# A minibinder against a Malvales glutathione transferase

The target is a glutathione transferase from Malvales, or possibly one domain of it.

Target sequence: MGEEVKLIGSSLSPFCARVEWALKLKGVEYEYVEEDLSNKSPLLLKYNPIYKKCLMGAFSACRDQGDEKEKSTESAKECFDILEKQLQGQGKKYFGGETIGYLDLALGWIPLWVDVMEEVGCMKLIESQRFPQLHQWKEDLMESSPLIKECLPPRQNLLQYFTATIIYLRSLVALNS

Starting binder, 63 residues: ETETITIENDKKTVTVTIETDDGTKRVIVTFNKEDGTITHESDYEGDKETLYWAIFQALMAAQ

Predicted complex (target, then binder):
């Protein structure tokens, strides 16, 4: 019996799917996506569970308070350490090398979403001293194509949504403790 | 054990359901696009990781 995993693949990054679609419509993507698809990145398979942990860690750090927040923040940074080491080890601008690859698109939520979570949670996650390559990568990704920026939601909307979500999650803890 | 993620995205809401094949665990997150609020239902206690993942999926899909 085959496993039902179809939404995990398509939900790996709905942002990634939208960016890929926009790039295809502009014609730039045919050469770029074809190269990426024909050379399915073993790095994506390796880093899929790590990217989920980075996100869940950032969420926890954003929601947590007091001593638990320090623990959650360090746990999130330990996940970012893995991404930082990948960029350092390759000595490349992007995870895909000199140009954006599929892993860069799968991780493309990080520049905006983590920035918003840092603001809502009053914390630093991707700081330039510990993560110099990842910090530079997020700036380079945002400057790499106007299509990537066009696929991102307005920052103010995310700020509102994360603020409301964190208030909701904190209220659940108060009710259940 | 296999989890299924179902995302229903329309003009007003995103609904994310994560459930196991044996039906013992289910999380439903509803994101209201009009006011930016989230609610959830769960058949079990305390699996924060599944809840956070469902919320992330809902927020990503709402874009």
């Amino acid at each position: 019996m085959g496993e039902e995993v179809k939404l995990i693949g398509s939900s790996l990054s709905p942002f990634c799917a939208r960016v890929e679609w926009a790039l295809k419509l502009k014609g730039v993507e045919y050469e770029y996506v074809e190269e990426d698809l024909s050379n399915k990145s073993p790095l994506l398979l390796k880093y899929n569970p790590i990217y989920k942990k980075c996100l869940m860690g950032a969420f926890s750090a954003c929601r947590d308070q007091g001593d638990e927040k320090e623990k959650s923040t360090e746990s999130a940074k330990e996940c970012f350490d893995i991404l930082e080491k990948q960029l350092q080890g390759q000595g490349k601008k992007y995870f895909g090398g000199e140009t954006i690859g599929y892993l860069d698109l799968a991780l493309g939520w990080i520049p905006l979403w983590v920035d918003v979570m840092e603001e809502v949670g009053c914390m630093k996650l991707i700081e330039s001293q510990r993560f110099p390559q990842l910090h530079q990568w997020k700036e380079d990704l945002m400057e790499s194509s106007p299509l990537i920026k066009e696929c991102l939601p307005p920052r103010q909307n995310l700020l509102q949504y994360f603020t409301a979500t964190i208030i909701y999650l904190r209220s659940l803890v108060a009710l259940n403790s | 054990e296999t989890e299924t993620i179902t995302i229903e995205n329309d003009k007003k809401t995103v609904t994310v359901t994560i459930e196991t094949d044996d039906g013992t665990k289910r999380v439903i997150v509803t994101f209201n696009k009009e006011d930016g609020t989230i609610t959830h239902e769960s058949d079990y206690e305390g699996d924060k990781e599944t809840l956070y993942w469902a919320i992330f999926q809902a927020l990503m899909a709402a874009q």

All structures and binding effects described here are inferred by computation, and none has been observed experimentally.

## The binder's helix and first strand

The first variant carries L59→Y, and the predicted effect is strongly negative. In the starting design, which serves as the baseline, this helix leucine rests against the target's W113 and F162. With tyrosine, no reliable complex emerges. Its long, rigid side chain may be too much for the space beside those rings.

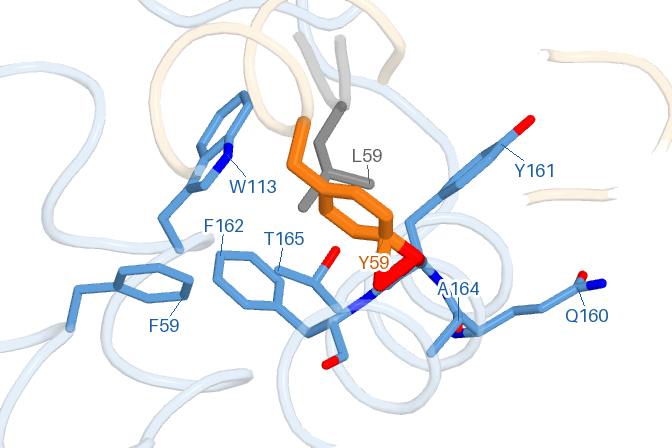
Binder mutation L59→Y near target W113, Y161, F162 and T165, with the old side chain gray, the new one orange and the target's residues blue. The close-ups each come from a single predicted structure, whose polar contacts are dashed; a bond that most other predictions lack is treated as absent in the text.

With I5→L, the design ranks far below the baseline. This isoleucine, on the first strand, only grazes the target's L7, so its contacts do not explain why the binding mode becomes uncertain. Side chains that branch close to the backbone generally favor strands, and leucine may support the fold less well.

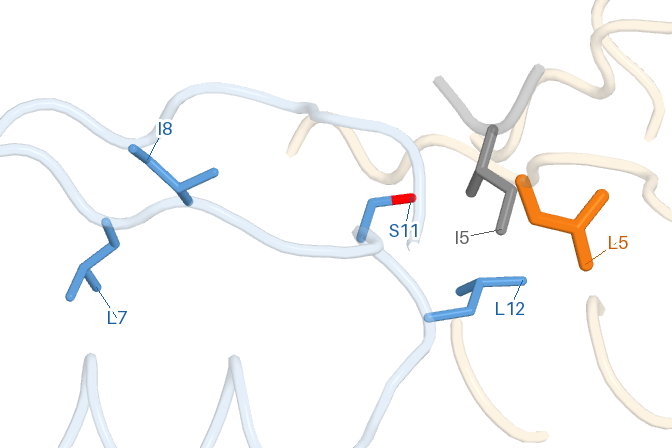
Binder mutation I5→L beside target L7, I8, S11 and L12.

Predicted affinity falls sharply with M60→Q. The methionine, late in the helix, lies against the target's P14, F15, W109 and W113, whereas the variant has no dependable placement. Glutamine is similar in length, but its amide needs hydrogen-bond partners that this largely nonpolar patch probably cannot supply.

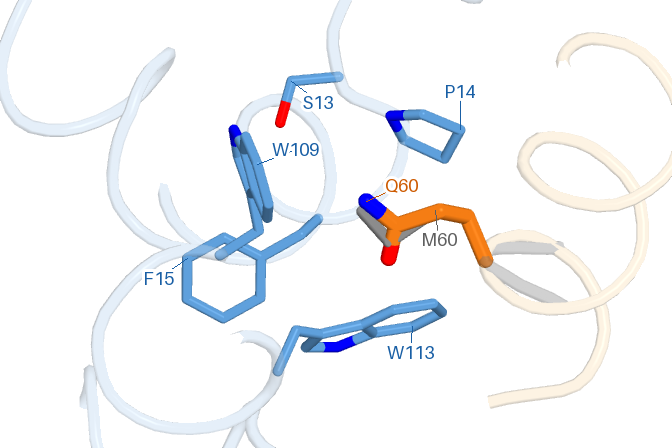
Binder mutation M60→Q, overlaid on the earlier pose, with target P14, F15, W109 and W113.

## The middle of the helix

The mutation F56→W raises predicted affinity. Phenylalanine contacts the target's L55, W109 and W113. Tryptophan keeps these partners and reaches target F59 and M117 as the binder shifts position. The larger ring plausibly fills this hydrophobic hollow more completely, and the variant becomes the baseline.

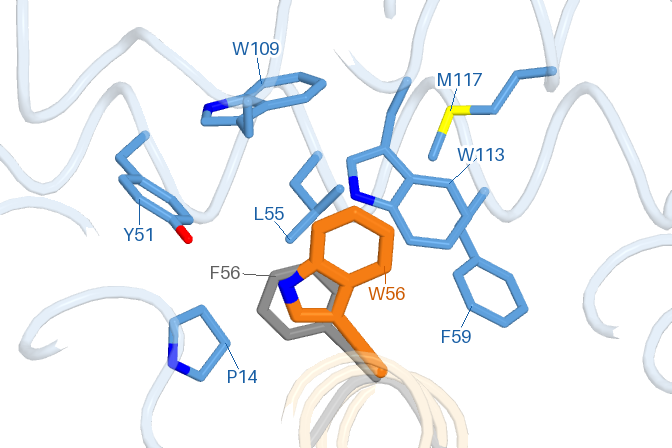
Binder mutation F56→W among target L55, F59, W109, W113 and M117.

The pair W56→F/Q57→E is far inferior by the score, and its docking is unresolved. It removes the larger ring and puts a negative charge where glutamine brushed the target's L12 and P14. The starting design docks with F56, which casts suspicion on the glutamate, but the two effects are not measured apart in this comparison.

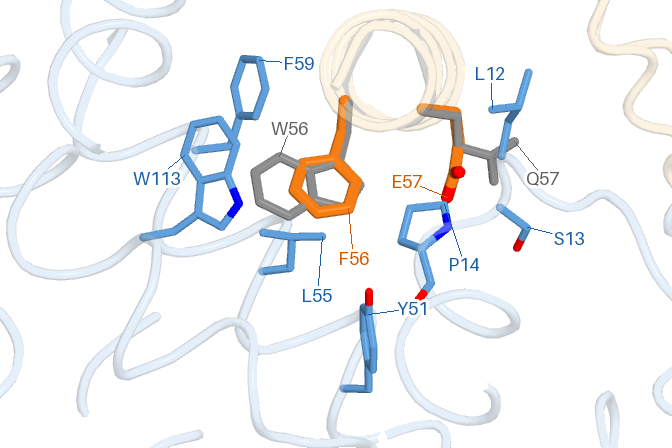
Binder mutations W56→F/Q57→E, overlaid on the earlier pose, with target L12, P14, L55 and W113.

## Along the helix and across the strands

For K48→E, predicted affinity is much lower. The baseline's lysine, early in the helix, has no lasting contact with the target, while glutamate forms a salt bridge to target R63. The binder also moves, and its Y52 loses target S60 while its W56 loses target M117. An exposed ion pair often gains little because water competes for both charges, and here it may not repay the disturbed packing.

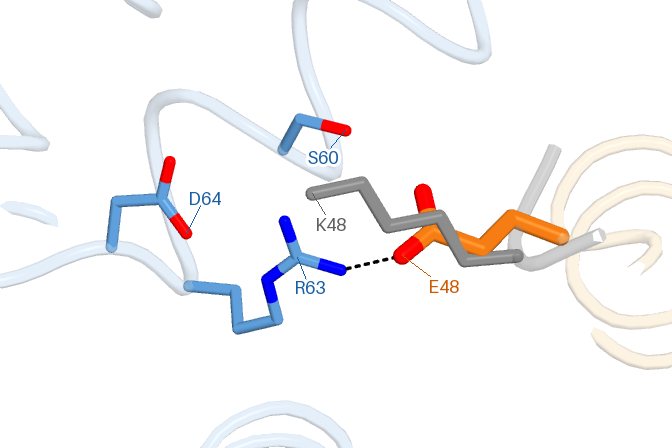
Binder mutation K48→E near target S60, R63 and D64.

A variant combining I55→Q/Q57→M ranks much lower and settles into no credible pose. The binder's I55 had been packed against target F59 and L169, while its Q57 made only glancing contact with target L12 and P14. A polar amide in place of a well-packed isoleucine is a likely cost, though the methionine could also contribute.

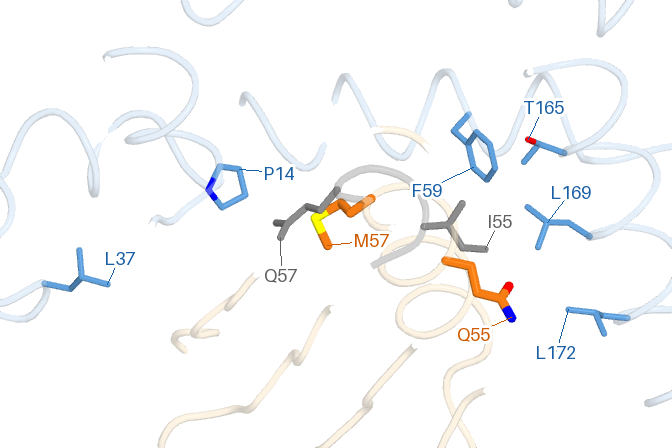
Binder mutations I55→Q/Q57→M with target P14, F59, T165 and L169.

The predicted effect of T4→D/Y52→F is heavily negative, with no trustworthy complex to inspect. In the baseline, the binder's Y52 lies against target M56, F59, S60, R63 and L169 and hydrogen-bonds to that arginine. Phenylalanine keeps the ring but lacks the hydroxyl. T4 has no regular target partner, yet aspartate is a poor strand former, so either mutation could be responsible.

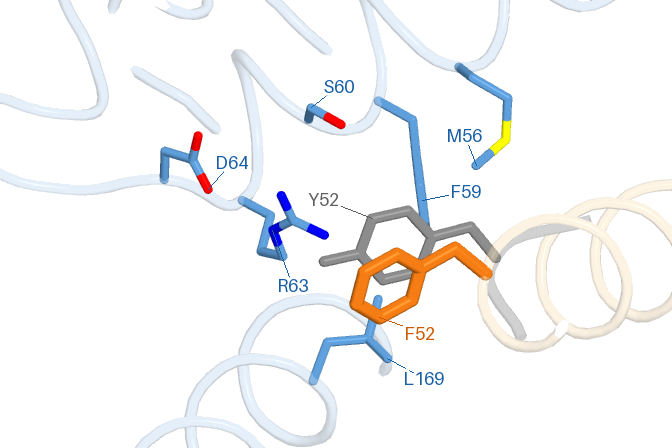
Binder mutation Y52→F with target M56, F59, S60, R63 and L169.

Near the end of the helix, A61→I brings a steep fall in predicted affinity. The alanine makes no persistent target contact, so lost packing cannot account for the variant's uncertain placement. Isoleucine is bulkier and less suited to helices, and it may disturb the binder itself.

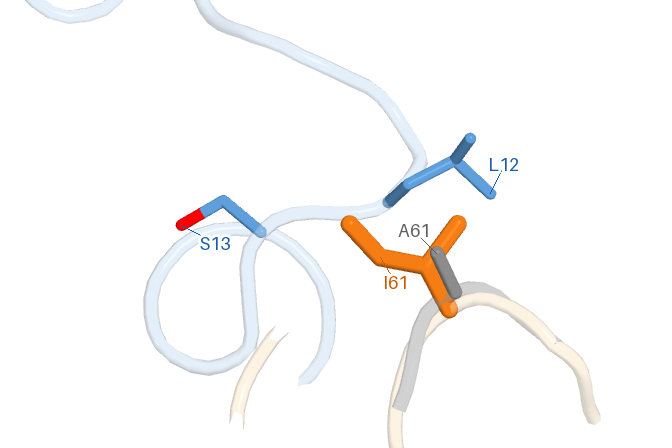
Binder mutation A61→I, overlaid on the earlier pose, near target L12 and S13.

Together, N9→S/L59→H rank higher than the baseline. On the first strand, where asparagine had no stable contact, S9 makes a backbone-to-backbone hydrogen bond with target V5. On the helix, L59 had been only loosely touching target W113, Y161, F162 and T165 in the baseline pose. Histidine packs against the last three and hydrogen-bonds to T165, although binder W56 loses target M117 and binder Q63 loses target L158.

A compact ring with polar nitrogens seems suited to an aromatic site bordered by threonine, and its smaller size might explain why it fares differently from tyrosine. Neither mutation can take sole credit, and both enter the baseline.

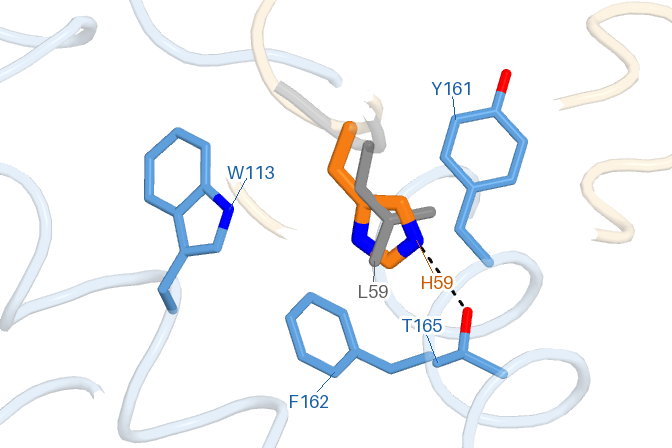
Binder mutation L59→H with target W113, Y161, F162 and T165.

## The ends of the helix

Reversing a charge with E49→K makes predicted affinity much lower. The glutamate, near the start of the helix, leans on target M56, and the lysine variant cannot be placed with confidence. Positive charge may be unwelcome in a region that includes the target's K52 and R63.

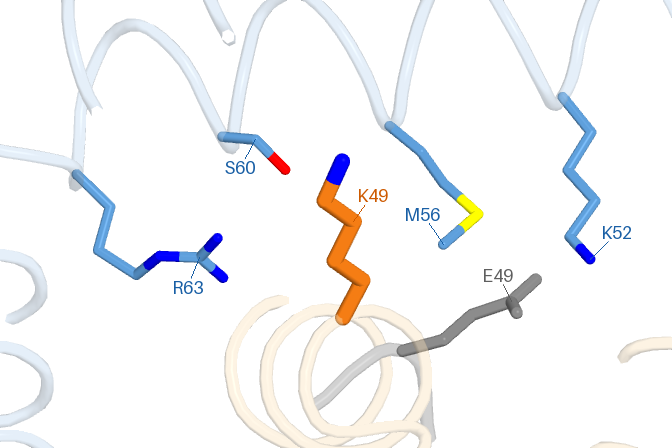
Binder mutation E49→K near target K52, M56, S60 and R63.

The double mutation E49→R/Q63→M also ranks far lower, leaving the arrangement of the complex in doubt. It replaces the glutamate on target M56 with another cation, and the terminal glutamine on target P153 with a nonpolar residue. The lysine result suggests that position 49 could suffice to explain the loss, so little can be concluded about position 63.

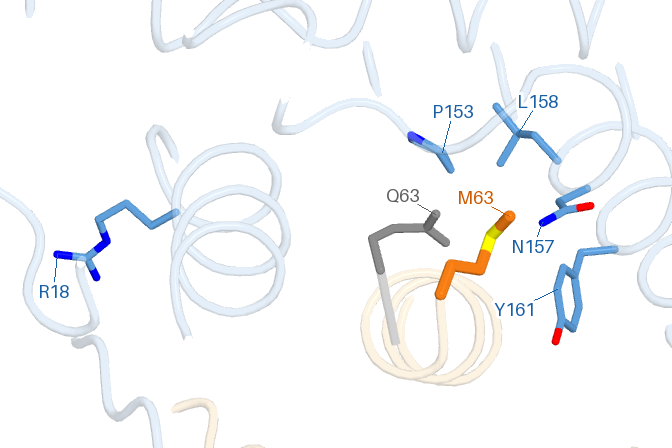
Binder mutation Q63→M with target R18, P153, N157, L158 and Y161.

With E49→M alone, the predicted effect is again strongly negative and no convincing pose appears. Methionine is neutral and could in principle pack on target M56, so repulsion cannot explain all the results here. Every replacement removes the carboxylate, which may complement nearby positive charge or stabilize the start of the helix, although no salt bridge to the target is evident.

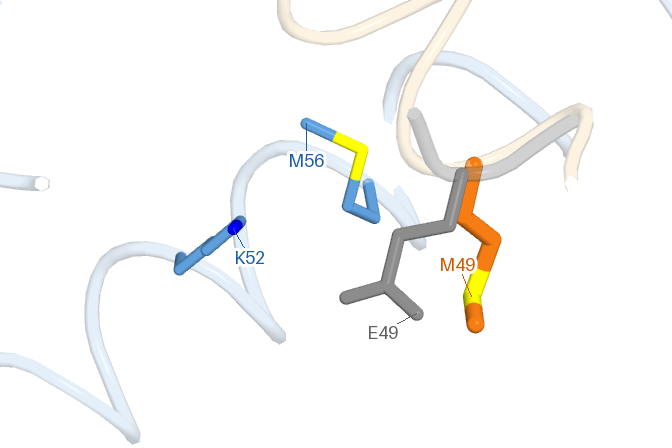
Binder mutation E49→M, overlaid on the earlier pose, beside target K52 and M56.

## Around the target's Y161 and T165

On the binder's third strand, F31→L is superior by the score. Both side chains pack against target Y161, but with leucine that tyrosine also gains a hydrogen bond from the backbone of binder K33 and a contact with binder A62. The smaller residue may let its neighbors close in around the ring. This variant is the new baseline.

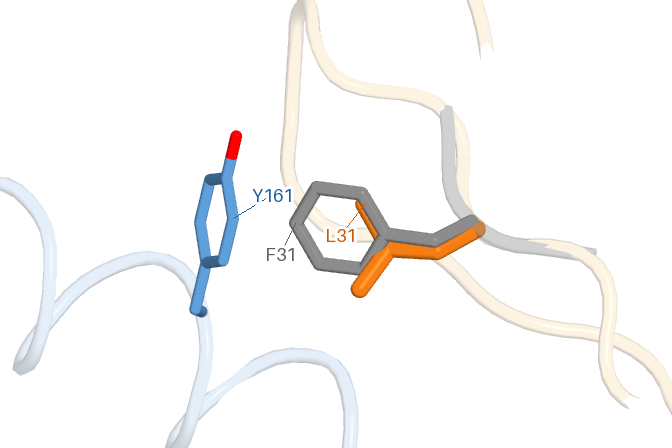
Binder mutation F31→L beside target Y161.

Predicted affinity drops steeply when W56→F/H59→L restores two starting residues. In the baseline, binder W56 hydrogen-bonds to target Y51 and packs on Y51, L55, W109, W113 and F162, while binder H59 hydrogen-bonds to target T165 and packs on Y161 and F162. Phenylalanine instead touches target P14, L55, W109 and W113, and leucine touches target W113 and Y161.

Both hydrogen bonds disappear, as do both contacts with target F162, and binder I55 leaves target L169. Binder Y52 gains a hydrogen bond to target R63 and binder W53 reaches target L12, evidently without compensating. The result supports rings that combine packing with hydrogen bonding, without showing which position matters more.

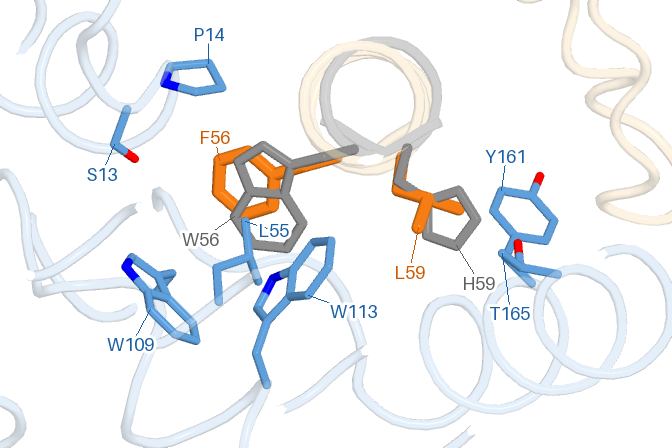
Binder mutations W56→F/H59→L with target P14, L55, W109, W113, Y161 and T165.

The I38→Q variant ranks far lower than the baseline. Isoleucine on the fourth strand sits against target T165 and Y168, whereas glutamine yields no well-defined complex. The mutation probably sacrifices both a nonpolar contact and a good strand-forming residue.

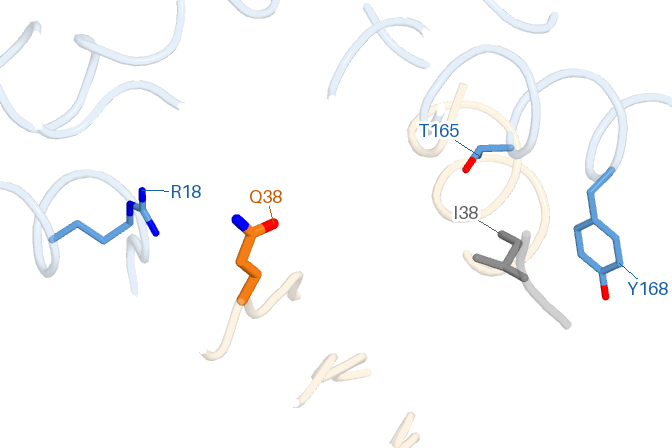
Binder mutation I38→Q, overlaid on the earlier pose, with target R18, T165 and Y168.

## The interface as a whole

The best design carries N9→S/F31→L/F56→W/L59→H. It ranks far higher than the starting binder, and its interface is predicted with confidence.

Final sequence: ETETITIESDKKTVTVTIETDDGTKRVIVTLNKEDGTITHESDYEGDKETLYWAIWQAHMAAQ

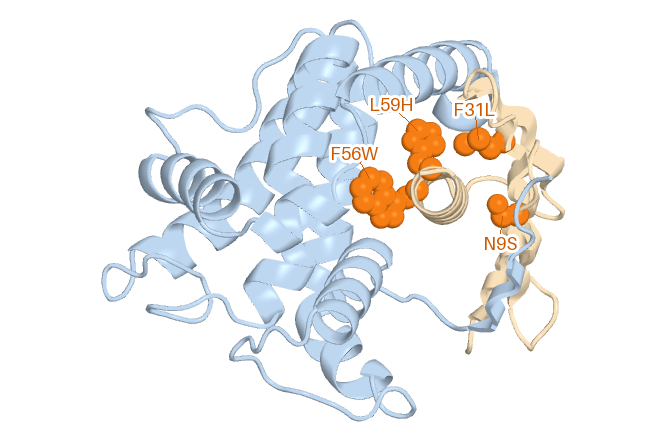
The whole final complex, with the target pale blue, the binder pale orange and side chains that differ from the start as orange spheres.

The predictions favor a binder helix with large aromatic and nonpolar side chains at its center. Tryptophan at 56 packs among target L55, W109 and W113 and bonds to Y51, while methionine at 60 covers target P14 and F15. Binder Y52 and I55 meet target F59 and L169, and the unmutated binder W53 spans target Y51, K52, L55 and M56. Histidine at 59, introduced together with serine at 9, offers a compact ring that can bond to target T165.

On the strands, the models prefer leucine to phenylalanine at 31, against target Y161, and isoleucine to glutamine at 38, against target T165 and Y168. Binder H40, never varied, adds hydrogen bonds to that Y168. Near the start of the helix, glutamate is favored over every alternative tried at 49.

The predictions discourage glutamine at the nonpolar positions 38 and 60, and possibly 55, as well as tyrosine at 59 and a salt bridge from 48 that comes with poorer packing. They also favor keeping the binder's I5 and A61, since even residues with little or no target contact can be costly to change.